Side-chain edits to a minibinder against a bacterial S-adenosyl-L-homocysteine hydrolase

The surface that the binder covers is mostly helical, with exposed methionine, leucine, valine and tyrosine side chains lying among arginines and small polar residues. It belongs to a Sphingomonadaceae protein annotated as S-adenosyl-L-homocysteine hydrolase, and the sequence used may be only one domain. All structures and binding outcomes described here are computed, and none has experimental support.

The target sequence is: MRKTICAAMAALSAMSPAYAGCWSADHASAARIRDLQTYLMVETLRCQAMGFNIATDYNAFVRGNRAAIGAANDRLKAFFVTTSGPVRGQSAYDRFTTSLANAYGADRTSEGSCYNTSTIAREAAMMDNSIEGLEMIADRQGLDPVLPGGRCGRGAVAQVAR

The starting binder, of 89 residues, is: MDELMKMFDESLKEEGVKPNDKEFRKEFRKLLNDFLDDGFSDDMDAFVKLLDRAQKLFRSVNSDSDDDDDREKFENALITFLAKIKFLQ

Here is the predicted structure of the unmutated complex.
């Protein structure tokens, strides 16, 4: 029985489900914080390109949440390094971050968008490292980053039960 | 520096921007050196400064160009480049 289970696990290794980079709640939360930061940063740059300087608002967001942003970045790096090793993990982290930047870099920017971004940054700056607060802001903006490999915990078992 | 210029060239290729002339690249390298001398920072002040200076340089080198498509592609490439280096630092 146990030998058969081990052999079955080896035979199913092509599906390496939980190890293959599914996202725990904590890692998905870190990705959401990183996604919010990327959105605000890219929009700050795009608004500057249009002549609207909202960098002060972005800087306040970072200062008000430095610990939360730092922890999110560390958790994301650790996620990719753990799942892919130090070299490939660093590359995967860089590609993930690049995909966020590309997604927002392709967005259309308007004057209304820049006012909205400034407002979001100011609200986020008041969250004082509250992960829940930052995620609430991301939710209101409809920010939902693509998480390669999907979310863990409920994924394989829950989807199979459906 | 050479890695940063390579990343910039990659961003230009991704947006379909024609190769910048030698004078632009020479002056942009100076802007990038100034950016690096400002030091690493969590804020965006150095980044928006570099973006503003690079836009002005692009317009200066292409002073009679009214091609909004070329300008927009360059701006997108520059924004993407800056976003990438912000997160790799």

The binder meets the target through its third and fourth helices and the loop preceding the third. Each candidate carries one edit to the binder and is compared with the reference, the best design up to that point, which is initially the starting sequence.

For lysine 84 to arginine, the prediction is that binding stays about level. In the fourth helix, either residue rests against the target's Thr98, and arginine adds a hydrogen bond to Asn102. An exposed bond of this kind may gain little over bonding to water, and the edit is not kept.

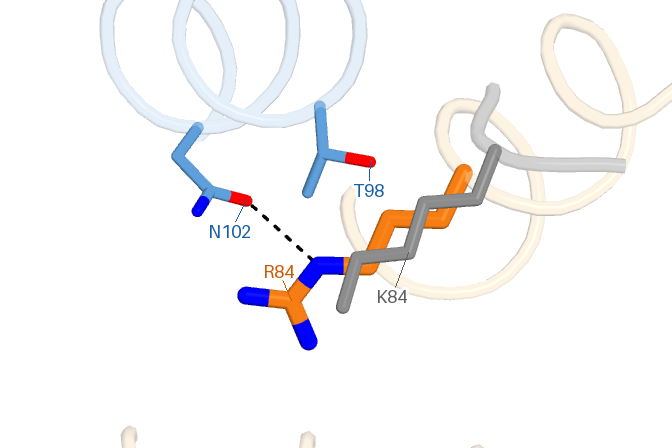
Lysine 84 to arginine beside the target's Thr98 and Asn102, with the old side chain in gray, the new one in orange and target residues in blue. Only one of the repeated predictions is pictured each time, with dashes for its possible hydrogen bonds; a bond that most other predictions lack is treated as absent in the text.

The computed verdict on isoleucine 79 to leucine is greatly reduced binding. Both isomers lie against the target's Leu45 and Arg46 from the fourth helix, and the only loss is between the binder's Val48 and the target's Ala55. The contacts hardly explain so large a fall, although isoleucine's branching may fit this spot more closely. Ile79 stays.

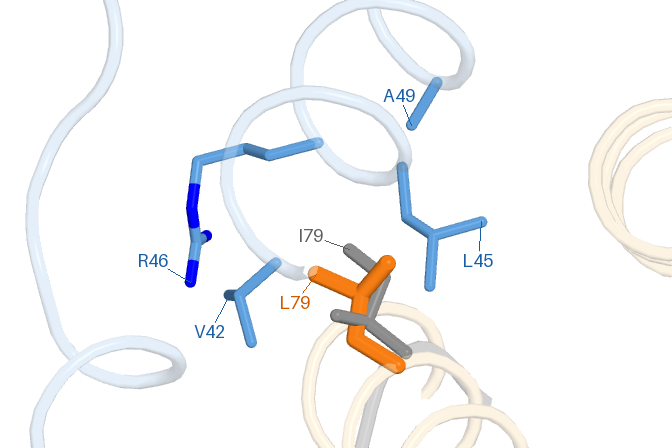
Isoleucine 79 to leucine, with the target's Val42, Leu45, Arg46 and Ala49.

With glutamate 75 changed to lysine, the modelled interaction keeps roughly the strength of the reference. This fourth-helix glutamate only grazes the target's Ala49, whereas lysine settles against it. The binder's Asp52 gains a hydrogen bond to the target's Gln48, but its Gln55 loses one to the Ala49 backbone and its Val48 leaves Ala55. These changes appear to cancel, and the reference stands.

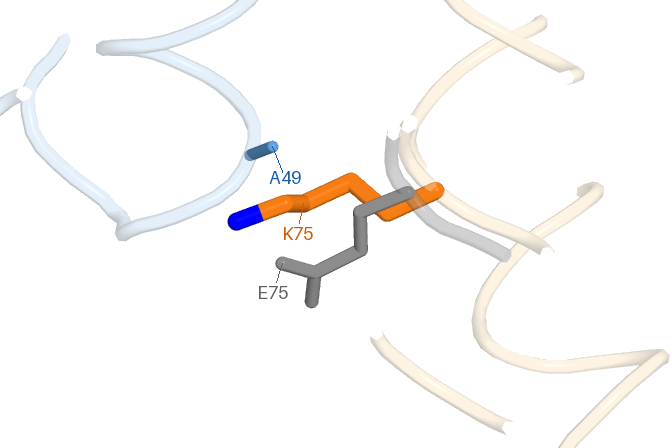
Glutamate 75 to lysine, with the target's Ala49.

If we change aspartate 42 to tryptophan, we can expect looser binding. From the loop, aspartate touches the target's Val62 and forms a salt bridge with Arg66, while tryptophan finds no lasting partner. Losing the charge pair probably accounts for the decline, and the edit is dropped.

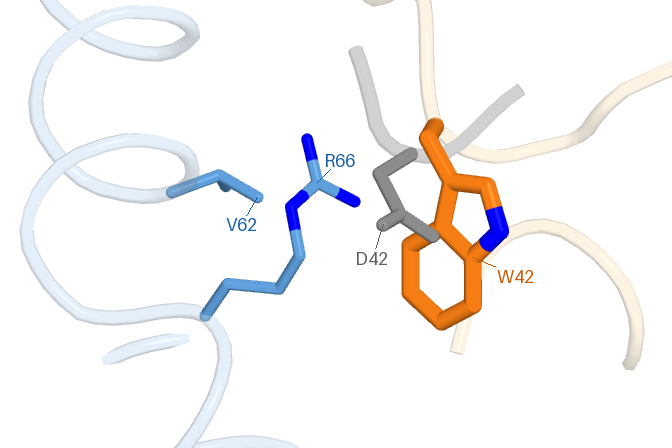
Aspartate 42 to tryptophan, with the target's Val62 and Arg66.

Changing aspartate 42 to glutamate is predicted to leave the binder holding about as tightly as before. Glutamate preserves both target contacts, and its longer chain also leans on Arg66. Taken with the tryptophan result, this suggests that the charge matters more than the reach. The reference retains aspartate.

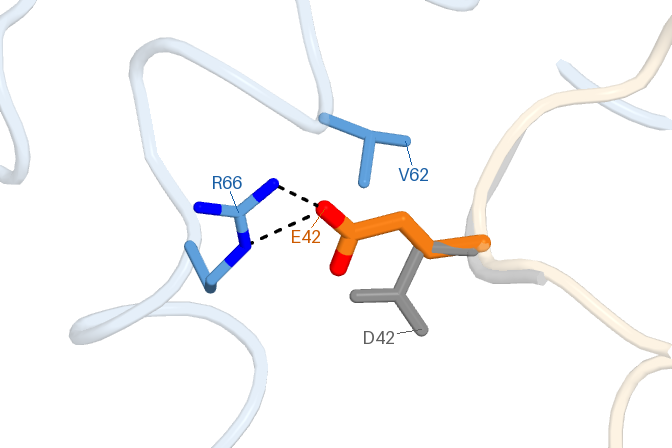
Aspartate 42 to glutamate, with the target's Val62 and Arg66.

Aspartate 52 to tyrosine moves predicted binding very little either way. Both side chains, on the third helix, merely brush the target's Gln48. The larger ring apparently finds no surface to cover, and it is not adopted.

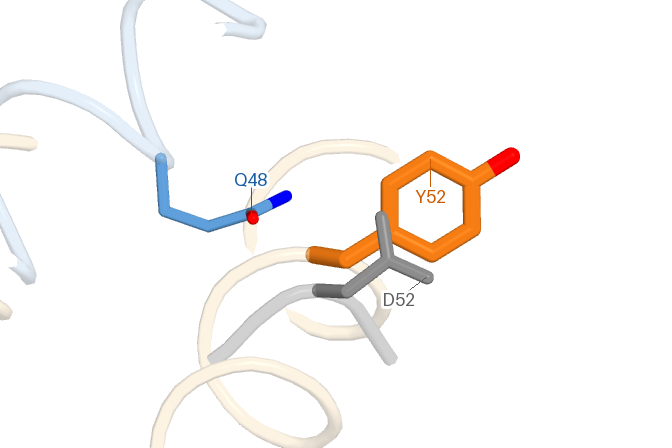
Aspartate 52 to tyrosine, with the target's Gln48.

For methionine 44 to phenylalanine, the prediction is that binding goes down. This third-helix methionine nestles among the target's Met41, Leu45 and Tyr58, and its backbone bonds to Asn59. Phenylalanine keeps all of this and reaches Thr44, but the binder's Asp45 loses its hydrogen bond to Asn59 and its Val48 parts from Ala55. A rigid ring may fit less comfortably than a flexible chain, and methionine is retained.

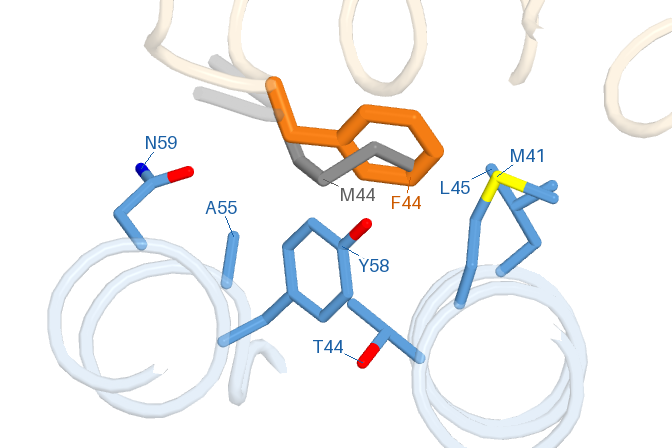
Methionine 44 to phenylalanine, with the target's Met41, Thr44, Leu45, Ala55, Tyr58 and Asn59.

The computed verdict on glutamate 14 to aspartate is essentially unchanged binding. The position lies in the first helix, where neither residue makes sustained contact with the target. Shortening the side chain thus leaves the interface alone, and the reference stands.

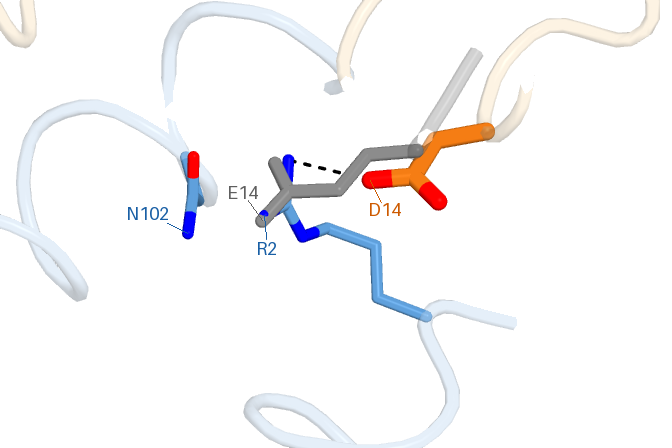
Glutamate 14 to aspartate, with the target's Arg2 and Asn102.

With phenylalanine 47 changed to tyrosine, the modelled interaction is about as strong as that of the reference. Either ring, on the third helix, only skims the target's Leu45. The added hydroxyl gains no partner on the target and is not carried forward.

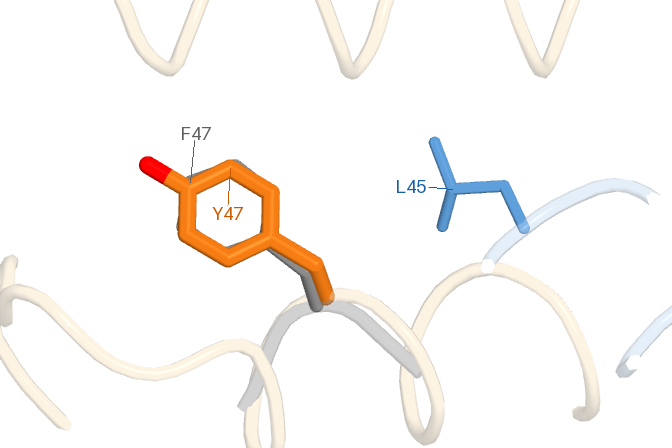
Phenylalanine 47 to tyrosine, with the target's Leu45.

If we change leucine 82 to phenylalanine, the expected result is looser binding. Leucine sits against the target's Leu45 from the fourth helix, but the larger ring scarcely reaches it. The binder's Asp43 and Asp45 also lose hold of the target's Asn59, while its Met44 gains Thr44 and Ala55. The ring seems to shift the interface instead of filling it, so leucine stays.

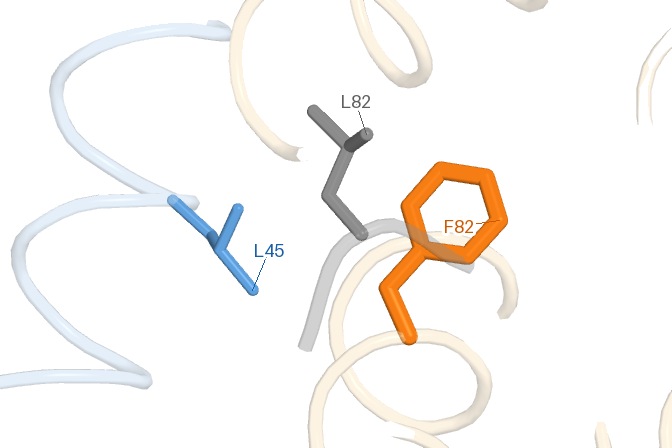
Leucine 82 to phenylalanine, with the target's Leu45.

Changing phenylalanine 87 to lysine is predicted to make the binder hold less tightly. Near the end of the fourth helix, the ring spans the target's Arg34, Thr38, Met41 and Thr97. Lysine keeps only Thr97 of these, hydrogen bonding to it, to Thr98 and to the Asp94 backbone. Those bonds seem a poor exchange for broad nonpolar contact, and the edit is discarded.

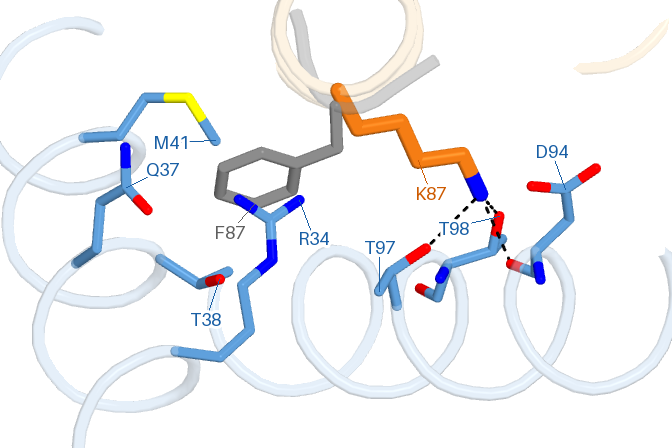
Phenylalanine 87 to lysine, with the target's Arg34, Gln37, Thr38, Met41, Asp94, Thr97 and Thr98.

Leucine 51 to methionine pushes predicted binding upward. On the third helix, leucine meets the target's Leu45, Gln48 and Ala49, whereas methionine meets only the last two. Nearby, the binder's Phe47 gains the target's Met41 and its Met44 gains Thr44 and Ala55, although Asp43 and Asp45 release the target's Asn59 and Val48 leaves Ala55. Much of this rearrangement also accompanies phenylalanine 82, so it cannot be the whole explanation. An unbranched chain may simply let the helix settle better, and this candidate becomes the reference.

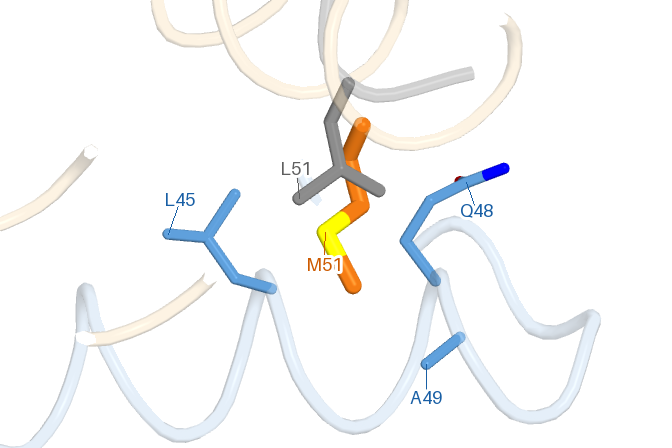
Leucine 51 to methionine, with the target's Leu45, Gln48 and Ala49.

For methionine 44 to histidine, the prediction is that binding falls sharply. Histidine still touches the target's Met41, Thr44, Leu45 and Tyr58, but loses Ala55 and the backbone hydrogen bond to Asn59. Both rings tried here fare worse than methionine, and this one's polarity probably adds a cost in such nonpolar surroundings. Met44 remains.

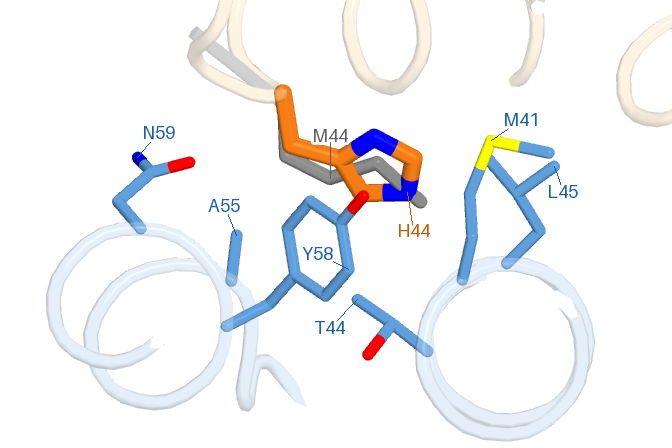
Methionine 44 to histidine, with the target's Met41, Thr44, Leu45, Ala55, Tyr58 and Asn59.

The computed verdict on methionine 51 to isoleucine is much reduced binding. Isoleucine adds the target's Leu45 to Gln48 and Ala49, and the contacts with Asn59 return, but the gains made by the binder's Met44 and Phe47 disappear. Because leucine gives a similar pattern, contacts alone do not explain the size of the loss. Branching close to the backbone may crowd this site, and Met51 stays.

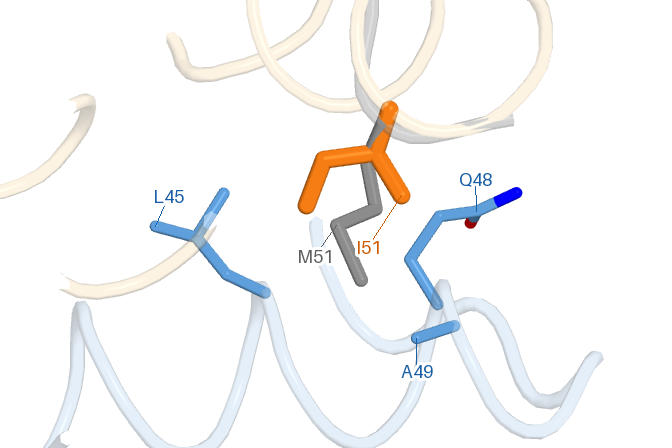
Methionine 51 to isoleucine, with the target's Leu45, Gln48 and Ala49.

With phenylalanine 87 changed to tyrosine, the modelled interaction loses strength against the reference. Tyrosine hydrogen bonds to the target's Gln37 and Thr38 but gives up close nonpolar contact with Thr38 and Met41, and the binder's Leu88 leaves the target's Asp94. As with lysine, new polar bonds appear not to repay the loss of Met41, so phenylalanine is kept.

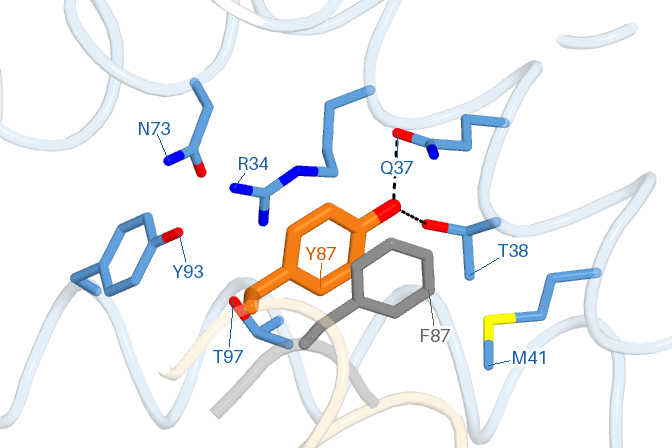
Phenylalanine 87 to tyrosine, with the target's Arg34, Gln37, Thr38, Met41, Asn73, Tyr93 and Thr97.

If we change aspartate 43 to asparagine, we can expect steady binding. The loop aspartate is only in glancing contact with the target's Asn59, and asparagine forms a hydrogen bond to it. Water probably competes for this bond, and the reference is unchanged.

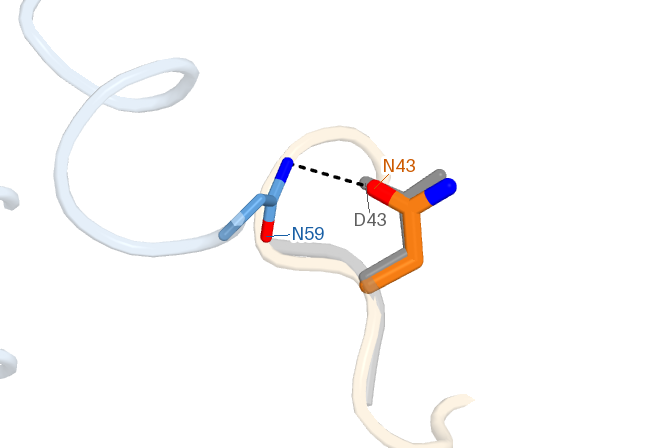
Aspartate 43 to asparagine, with the target's Asn59.

Changing lysine 86 to tyrosine is predicted to make the binder hold more tightly. Lysine, in the fourth helix, touches only the target's Met41. Tyrosine keeps that contact and both rests against and hydrogen bonds to the target's Tyr58, while the binder's Asp42 slips off Val62. The ring plausibly extends the nonpolar interface while giving its hydroxyl a partner, and this candidate becomes the reference.

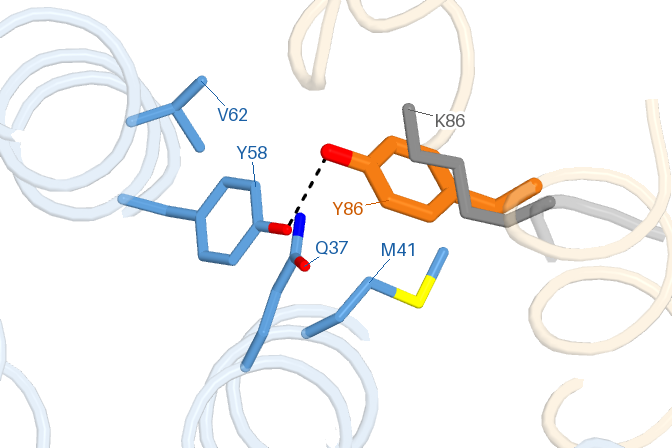
Lysine 86 to tyrosine, with the target's Gln37, Met41, Tyr58 and Val62.

Aspartate 45 to asparagine leaves predicted binding about where it is. Both residues, on the third helix, only brush the target's Ala55 and Asn59. The charge seems to matter little here, and the edit is not kept.

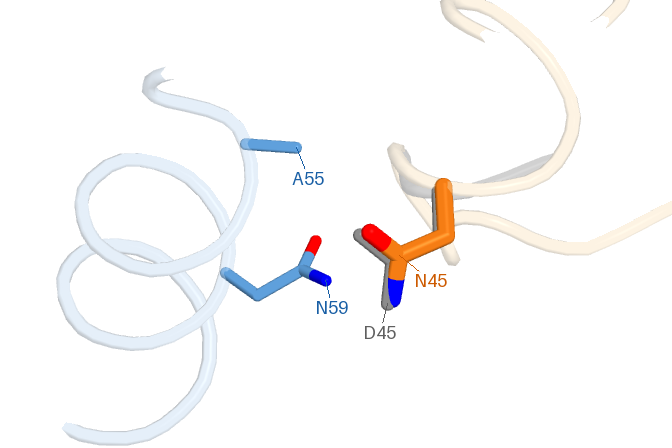
Aspartate 45 to asparagine, with the target's Ala55 and Asn59.

The best design overall combines leucine 51 to methionine with lysine 86 to tyrosine. Its interface is modelled with confidence, and its predicted binding is far better than that of the starting binder.

Its sequence is: MDELMKMFDESLKEEGVKPNDKEFRKEFRKLLNDFLDDGFSDDMDAFVKLMDRAQKLFRSVNSDSDDDDDREKFENALITFLAKIYFLQ

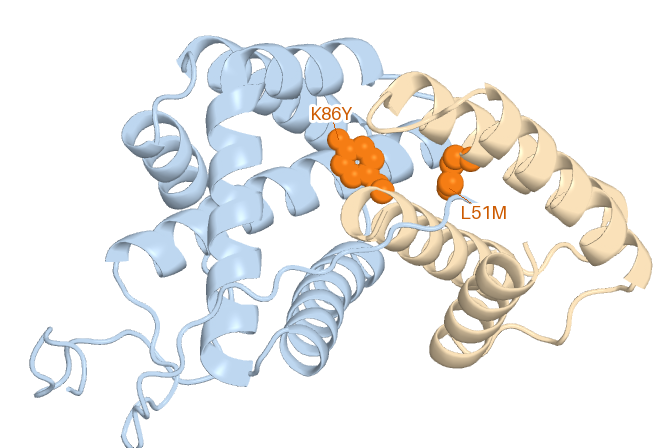
The final complex, with the target in pale blue, the binder in pale orange and the altered side chains, Met51 and Tyr86, as orange spheres.

The predictions favor a binder that closely covers the target's Met41, Leu45 and Tyr58 with side chains of well-matched shape. On the binder, this means flexible methionines at 44 and 51, isoleucine at 79, leucine at 82 and phenylalanine at 87, together with a tyrosine at 86 that can both touch and bond to the target's Tyr58. At the edge, they favor an acidic residue at binder position 42, opposite the target's Arg66. The final model also retains hydrogen bonds from the binder's Gln55 and Asn76 to the target's Ala49 backbone and Arg46, although neither position is tested.

The same predictions argue against rings at binder positions 42, 44 and 82, branched side chains at 51, leucine at 79 and polar groups at 87. The substitutions tried at 14, 43, 45, 47, 52, 75 and 84 are tolerated without clear benefit. An added hydrogen bond alone is not predicted to strengthen binding, and it appears a poor bargain where it displaces nonpolar contact.